Client: The target is Maturase K from Rotaria, possibly just one domain of it: MWRIAYPNVTGIRISSQLLMLSKLIDNPIIIPIFKQIKMMKLITETFYFPSNFALKFVQRFPSLIDIELHVLLSFDNCVSVINTFLIYLENLHYVKSNCYQDTLFDDPFSRDYIIKNRRRSFPGNIVDEEKVIVKNNGEVIQIWLI

The starting minibinder is: EDDKDKKILSLVLEREDKNGKKSYVQLELIVDKDNADILKDFIEKVVIDVFEDFVKNNDGTNVKKKIKIKK

Modelled complex:
């Protein structure tokens, strides 16, 4: 009975209120479905993504390859959340996140910083340095790892 | 290519607050075409029950659902 095969689900687009406020992310029936998801788009710019939620997020979605965050994030929280993704998501290829705070100073994500973190976190993985691209226009941060 | 073998299961939950204002939350899952019907009933039950419990505990509004298989 507990060996019932779960449907193959590869992508999710979800309102942040449903995922975070409804406790859906902790539902034991749904968690096995979340673990196989490879593409995530989290939407609803009027809802705040707390940085301490990022650890639970990566625990529930360990297979993510592509992530887009369209939520309310301060710059410091955005940096913290993206760092959590880089440290814990082994298969990550792409991250896009909006930031509503001004960031005209130092870029928090240099190519070298990302490459070092990926190699430290996942020493068995090959990081193609030429494929690592960071774009930050002060409103949106995009990171390609492949 | 891979997209033609995929379907989107779309769930939209409508709530109405105590002032009569309507808002929507959504969930869309990209699934293999063979899994779409099986997953529909499973997700509908779990997601709706979880969200209805949240709404009842927080703002006492009505929740209506619309579930569609797209593509």
């Amino acid at each position: 009975m507990w060996r019932i095969a779960y449907p193959n689900v590869t992508g999710i687009r979800i309102s942040s209120q449903l995922l975070m406020l409804s406790k859906l992310i902790d539902n034991p029936i749904i968690i096995p479905i979340f673990k196989q998801i490879k593409m995530m788009k989290l939407i609803t710019e009027t809802f705040y993504f707390p940085s301490n939620f990022a650890l639970k997020f990566v625990q529930r979605f360990p297979s993510l390859i592509d992530i887009e965050l369209h939520v309310l994030l301060s710059f410091d929280n955005c940096v913290s959340v993206i760092n959590t993704f880089l440290i814990y998501l082994e298969n990550l290829h792409y991250v896009k996140s909006n930031c509503y705070q001004d960031t005209l100073f130092d870029d928090p994500f240099s190519r070298d910083y990302i490459i070092k973190n990926r190699r430290r976190s996942f020493p068995g993985n090959i990081v193609d340095e030429e494929k690592v691209i960071v774009k930050n226009n002060g409103e949106v941060i995009q990171i390609w790892l492949i | 290519e891979d997209d033609k073998d995929k379907k989107i299961l779309s769930l939209v939950l409508e709530r109405e607050d105590k002032n009569g204002k309507k808002s929507y939350v959504q969930l869309e899952l990209i699934v293999d075409k063979d899994n779409a019907d099986i997953l529909k009933d499973f997700i509908e039950k779990v997601v709706i029950d979880v969200f209805e419990d949240f709404v009842k505990n927080n703002d006492g509004t009505n929740v209506k659902k619309k579930i569609k298989i797209k593509k």

Consultant: All structures here are computed rather than measured, as is every verdict on whether a mutation strengthens, weakens or maintains binding.

Client: What happens in the first trial, with methionine in place of the binder's Val31?

Consultant: The predicted effect is negative. Both side chains, on the binder's second strand, touch the target's Val9, so the extra length finds no new partner. Elsewhere, binder Val47 loses target Leu18, which may contribute. The starting design remains the parent, the best so far on which each trial builds.

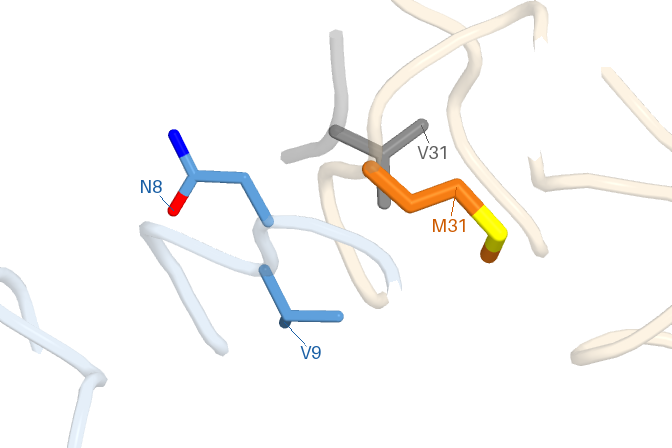
Methionine in place of Val31 near target Asn8 and Val9, with the old side chain gray, the new one orange and target residues blue. Only one of the repeated predictions is pictured each time, with dashes for its possible hydrogen bonds; some don't hold up in repeat predictions, and the text doesn't count them.

Client: And aspartate in place of Glu28, on the same strand?

Consultant: That is predicted to be damaging. The backbone hydrogen bond to the target's Arg13 survives, but the salt bridge and side-chain packing with it disappear. Aspartate has the same charge but is probably too short to reach.

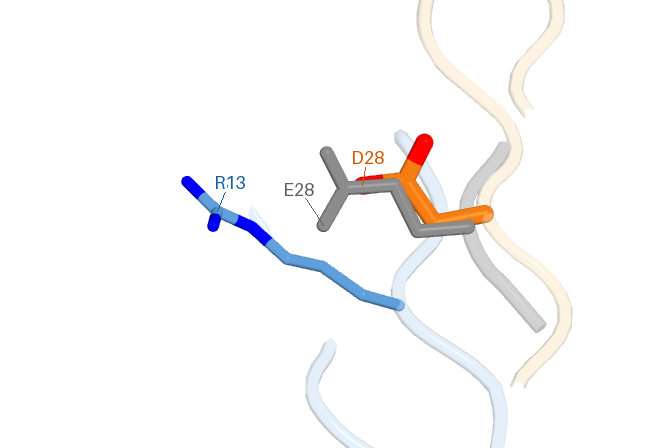
Aspartate in place of Glu28, beside target Arg13.

Client: What about threonine in place of Val31, with glutamate in place of Asp53?

Consultant: The pair is predicted to be advantageous and becomes the parent. Threonine, shaped like valine but carrying a hydroxyl, trades contact with target Val9 for a hydrogen bond to the backbone of target Asn8. On the binder's helix, Asp53 has no lasting partner, whereas the longer glutamate lies against target Leu21 and Lys23 and hydrogen-bonds to Ser22 and the backbone of Ser22 and Lys23. Either mutation could be responsible.

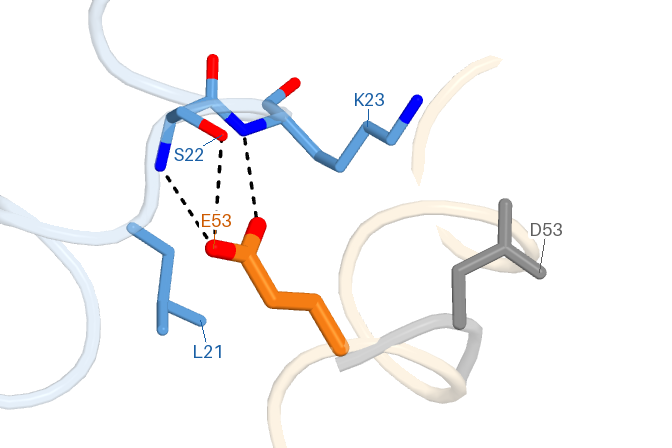
Glutamate in place of Asp53, with target Leu21, Ser22 and Lys23.

Client: Suppose we then put alanine in place of Glu53?

Consultant: The predicted effect is negative. Alanine gives up the packing and hydrogen bonds along the target's Leu21 to Lys23, and new contacts from binder Val47 and Phe51 do not compensate. This supports a real role for glutamate, which stays.

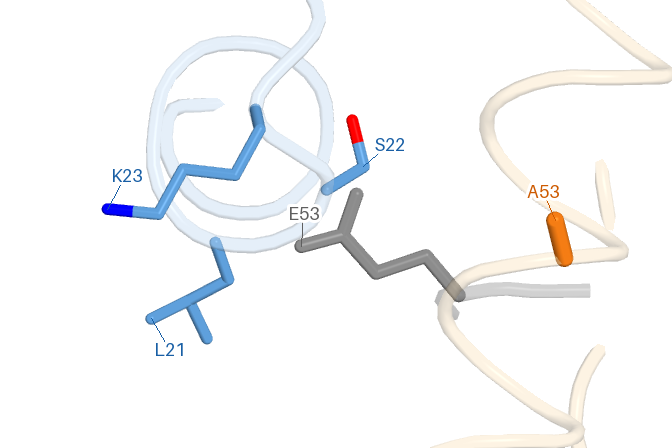
Alanine in place of Glu53, with target Leu21, Ser22 and Lys23.

Client: How does valine fare in place of Leu29, on the strand?

Consultant: It is predicted to be severely damaging. Valine still meets the target's Val9 and Ile12, so the local contacts hardly explain the size of the loss. Its smaller bulk may loosen the hydrophobic packing, which would fit binder Val46 losing target Asn27 and Ile29.

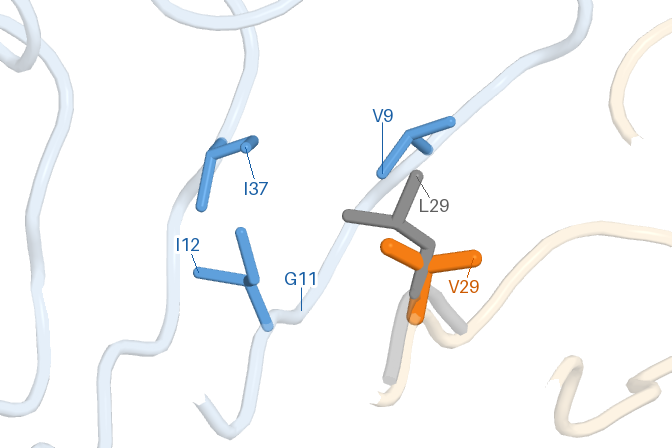
Valine in place of Leu29, among target Val9, Gly11, Ile12 and Ile37.

Client: And valine in place of Gln26?

Consultant: Here the predicted effect is positive, and Val26 joins the parent. Both residues hydrogen-bond through their backbone to target Ser15 and touch target Ile43, while binder Glu28 regains its packing against target Arg13. Valine favors strand geometry and suits a nonpolar neighbor, so it may steady an existing pairing.

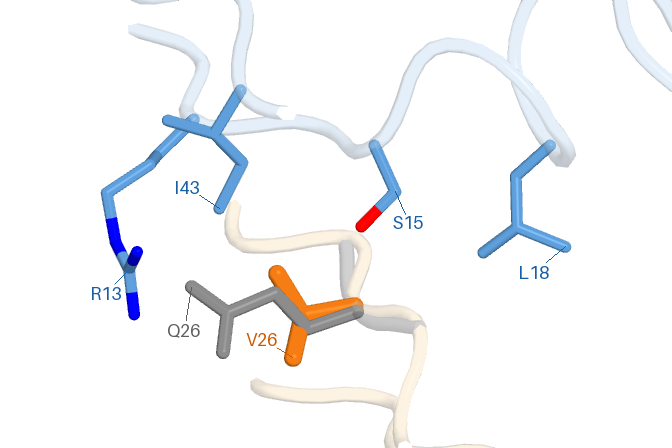
Valine in place of Gln26, near target Arg13, Ser15, Leu18 and Ile43.

Client: On the helix, what about valine in place of Leu39 and glutamine in place of Phe42?

Consultant: Together they are predicted to be damaging. Leu39 reaches the target's Pro7, Val9 and Ile33, but valine keeps only Val9. Phe42 covers the target's Tyr6, Pro7, Ile29 and Ile33, while glutamine merely grazes the isoleucines. This greasy patch seems to want large nonpolar partners, though the blame cannot be divided.

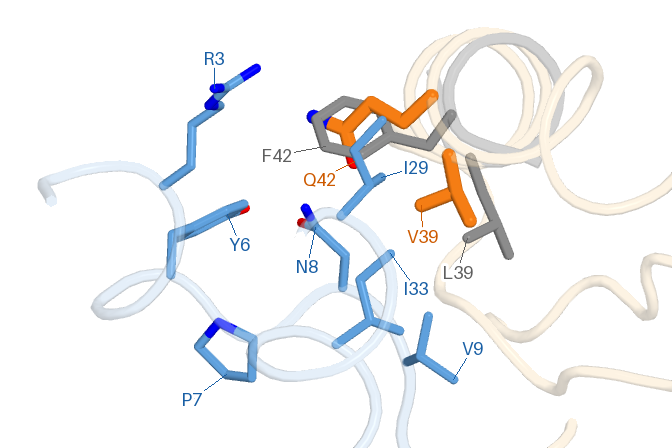
Valine and glutamine in place of Leu39 and Phe42, near target Tyr6, Pro7, Val9, Ile29 and Ile33.

Client: What does isoleucine do in place of Val46?

Consultant: It is predicted to be tolerated, with no clear gain, so the parent stands. Either helix residue rests against the target's Asn27, Ile29 and Ile30. The added carbon apparently fits but reaches nothing new.

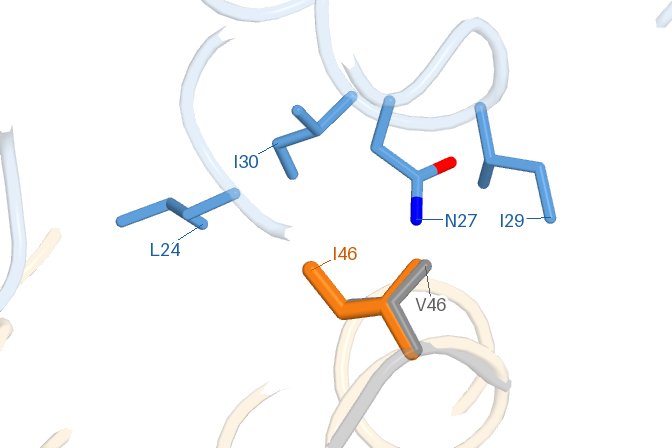
Isoleucine in place of Val46, near target Asn27, Ile29 and Ile30.

Client: Now proline in place of Glu53, with leucine in place of Asn57?

Consultant: The predicted effect is negative. Proline touches target Ser22 but makes none of glutamate's hydrogen bonds, and it may strain the binder's helix. Leucine loses even the faint contact that Asn57 has with target Leu21.

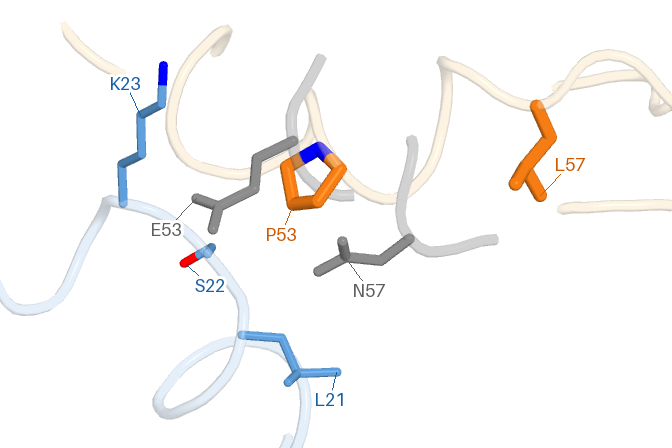
Proline and leucine in place of Glu53 and Asn57, near target Leu21, Ser22 and Lys23.

Client: What if methionine goes in place of both Leu29 and Phe54?

Consultant: That combination is predicted to be damaging. Met29 keeps the target's Val9 and Ile12 and adds Phe34, while Met54, on the helix, keeps target Leu21 but loses Leu18. Giving up the broad aromatic ring may be the cost, or flexible methionine may fit less snugly than Leu29.

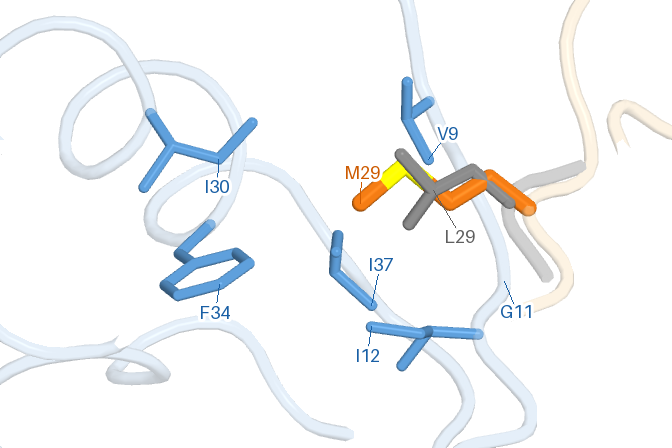
Methionine in place of Leu29, near target Val9, Ile12 and Phe34.

Client: And asparagine in place of Glu53?

Consultant: A negative effect is predicted. Asparagine can form hydrogen bonds, yet it makes no sustained contact with the target's Leu21 to Lys23. Since aspartate also falls short, glutamate's reach probably matters beyond polarity or charge alone.

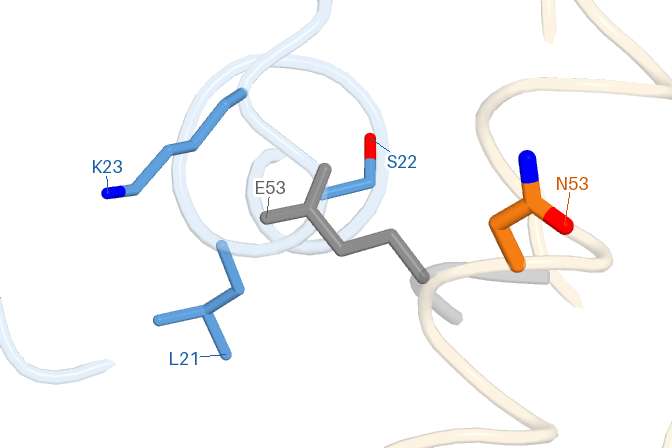
Asparagine in place of Glu53, with target Leu21, Ser22 and Lys23.

Client: How about glycine in place of Asn35 and tyrosine in place of Phe42?

Consultant: The predicted effect is neutral, leaving the parent unchanged. Glycine only brushes target Pro7, which Asn35 rests against. Tyrosine loses target Tyr6 but retains Pro7, Ile29 and Ile33, suggesting that either aromatic ring can cover this patch.

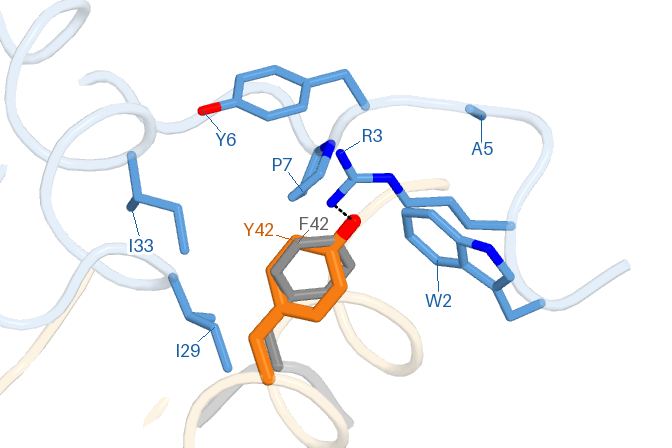
Tyrosine in place of Phe42, near target Tyr6, Pro7, Ile29 and Ile33.

Client: And tyrosine in place of Phe42 with glycine in place of Glu53?

Consultant: This pairing is predicted to be strongly damaging. Tyrosine holds the target's Tyr6, Ile29 and Ile33, though not Pro7. Glycine abandons all of glutamate's contacts and tends to destabilize helices. As tyrosine is tolerated in the previous pair, glycine is the likelier cause.

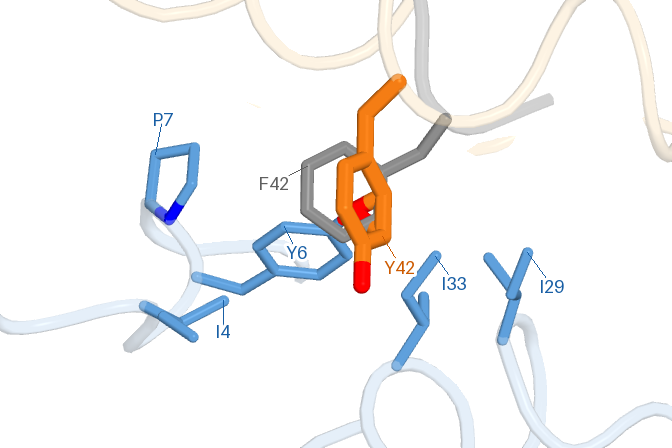
Tyrosine in place of Phe42, near target Ile4, Tyr6, Pro7, Ile29 and Ile33.

Client: What comes of threonine in place of Ile30 and proline in place of Asp49?

Consultant: The predicted effect is negative. Threonine preserves the strand's backbone hydrogen bonds to target Thr10 and Gly11. Proline loses Asp49's contact with target Lys23, and binder Glu53 slips off target Leu21. I suspect that proline distorts the helix, though it is not tested alone.

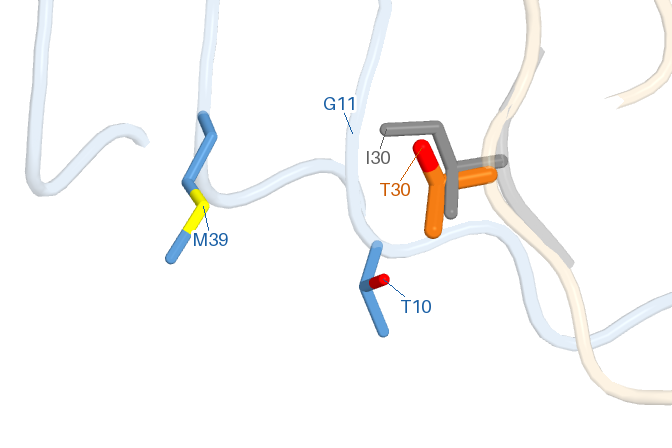
Threonine in place of Ile30, near target Thr10, Gly11 and Met39.

Client: What about alanine in place of Val25 and tyrosine in place of Phe54?

Consultant: They are predicted to be tolerated, but are not carried forward. On the strand, alanine keeps the target's Gln17 and Leu18 while losing Ser15. Tyrosine covers target Leu18 and Leu21 just as phenylalanine does, so little surface seems to be sacrificed.

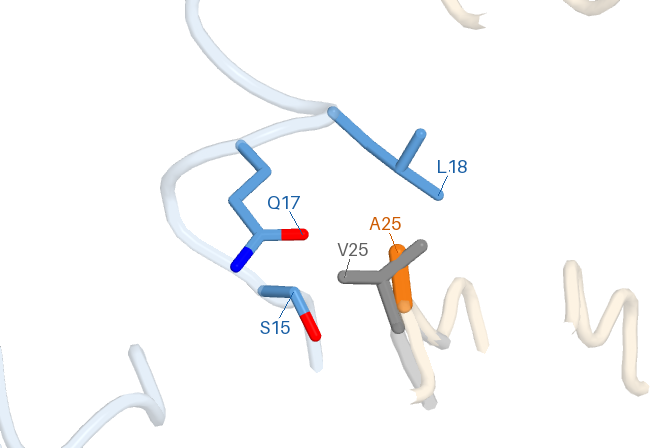
Alanine in place of Val25, near target Ser15, Gln17 and Leu18.

Client: Then threonine in place of Ile30, glutamine in place of Asn35 and tyrosine in place of Phe54?

Consultant: The predicted effect is positive, and all three enter the parent. Thr30 and Tyr54 keep their predecessors' contacts. Glutamine, longer than asparagine, still touches target Pro7 but also reaches Asn8 and hydrogen-bonds to its backbone. Binder Asp32 gains a hydrogen bond to that Asn8 too. A firmer hold on this loop is a plausible reason, but no single mutation can take the credit.

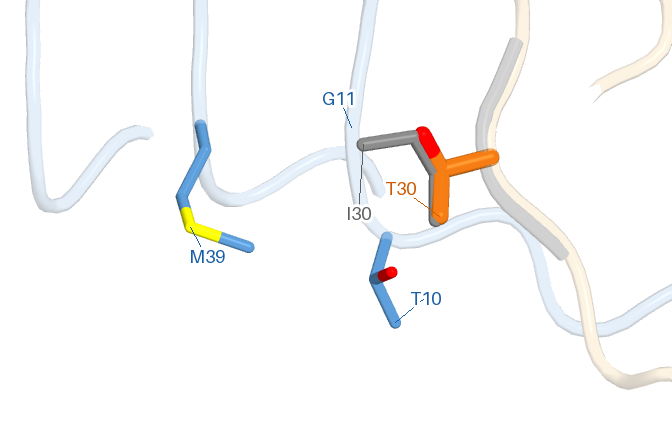
Threonine in place of Ile30, beside target Thr10, Gly11 and Met39.

Client: How do serine in place of Asp34 and glutamine in place of Ile38 fare?

Consultant: These helix mutations are predicted to be very damaging. Neither residue at 34 engages the target, and glutamine exchanges a glancing touch on target Pro7 for contact with Tyr6. Binder Val46 loses target Ile30, but the contacts do not explain so large a drop.

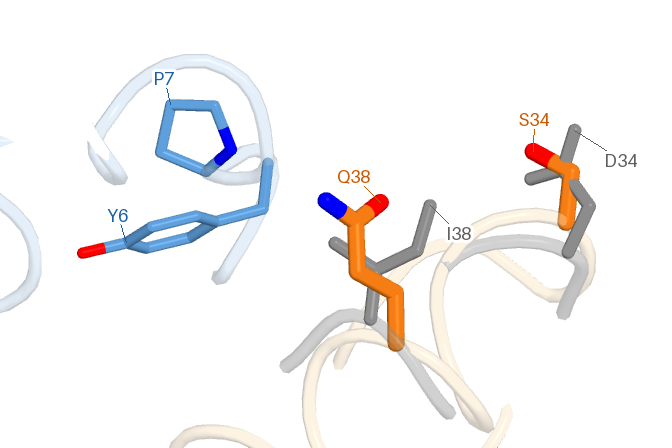
Serine and glutamine in place of Asp34 and Ile38, near target Tyr6 and Pro7.

Client: And phenylalanine in place of Val25, with tyrosine in place of Asn58?

Consultant: A large negative effect is predicted. Phenylalanine keeps the target's Gln17 and Leu18 but loses Ser15, and loop position 58 stays clear of the target. Alanine loses Ser15 too, in a tolerated pair, so bulk is a better suspect. Binder Phe42, Val46 and Asp49 each shed a contact, which hints at a shifted fit, though Tyr58 may share the blame.

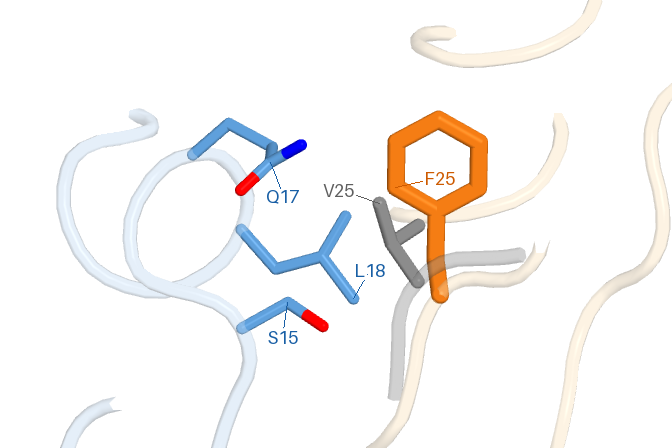
Phenylalanine in place of Val25, near target Ser15, Gln17 and Leu18.

Client: Which design comes out best overall?

Consultant: The one carrying Val26, Thr30, Thr31, Gln35, Glu53 and Tyr54. It is predicted to be far better than the start, with a confidently modelled interface: EDDKDKKILSLVLEREDKNGKKSYVVLELTTDKDQADILKDFIEKVVIDVFEEYVKNNDGTNVKKKIKIKK

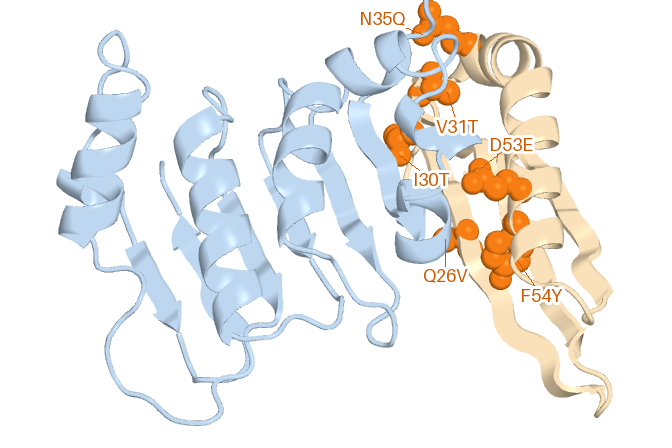
The final complex, with the target pale blue, the binder pale orange and side chains that differ from the start as orange spheres.

Client: So what does this target want from a binder?

Consultant: The predictions favor a strand paired with the target's Thr10 to Ser15. On that binder strand, they favor a small residue at 25, valine at 26, glutamate at 28 to reach target Arg13, and leucine at 29 against target Val9 and Ile12. Polar Thr31, Asp32 and Gln35 suit the target's Asn8 loop.

On the binder's helix, they favor nonpolar bulk at 39 and an aromatic at 42 over the patch around target Pro7 and Ile33, valine or isoleucine at 46, and an aromatic at 54 against target Leu18 and Leu21. The best-supported preference is glutamate at 53, hydrogen-bonding to target Ser22 and Lys23.

They argue against shortening binder residues 28, 29 or 53. More tentatively, since these mutations come in pairs, they disfavor bulk at 25, proline or glycine at 49 or 53 where tried, and replacing Asp34 and Ile38 together.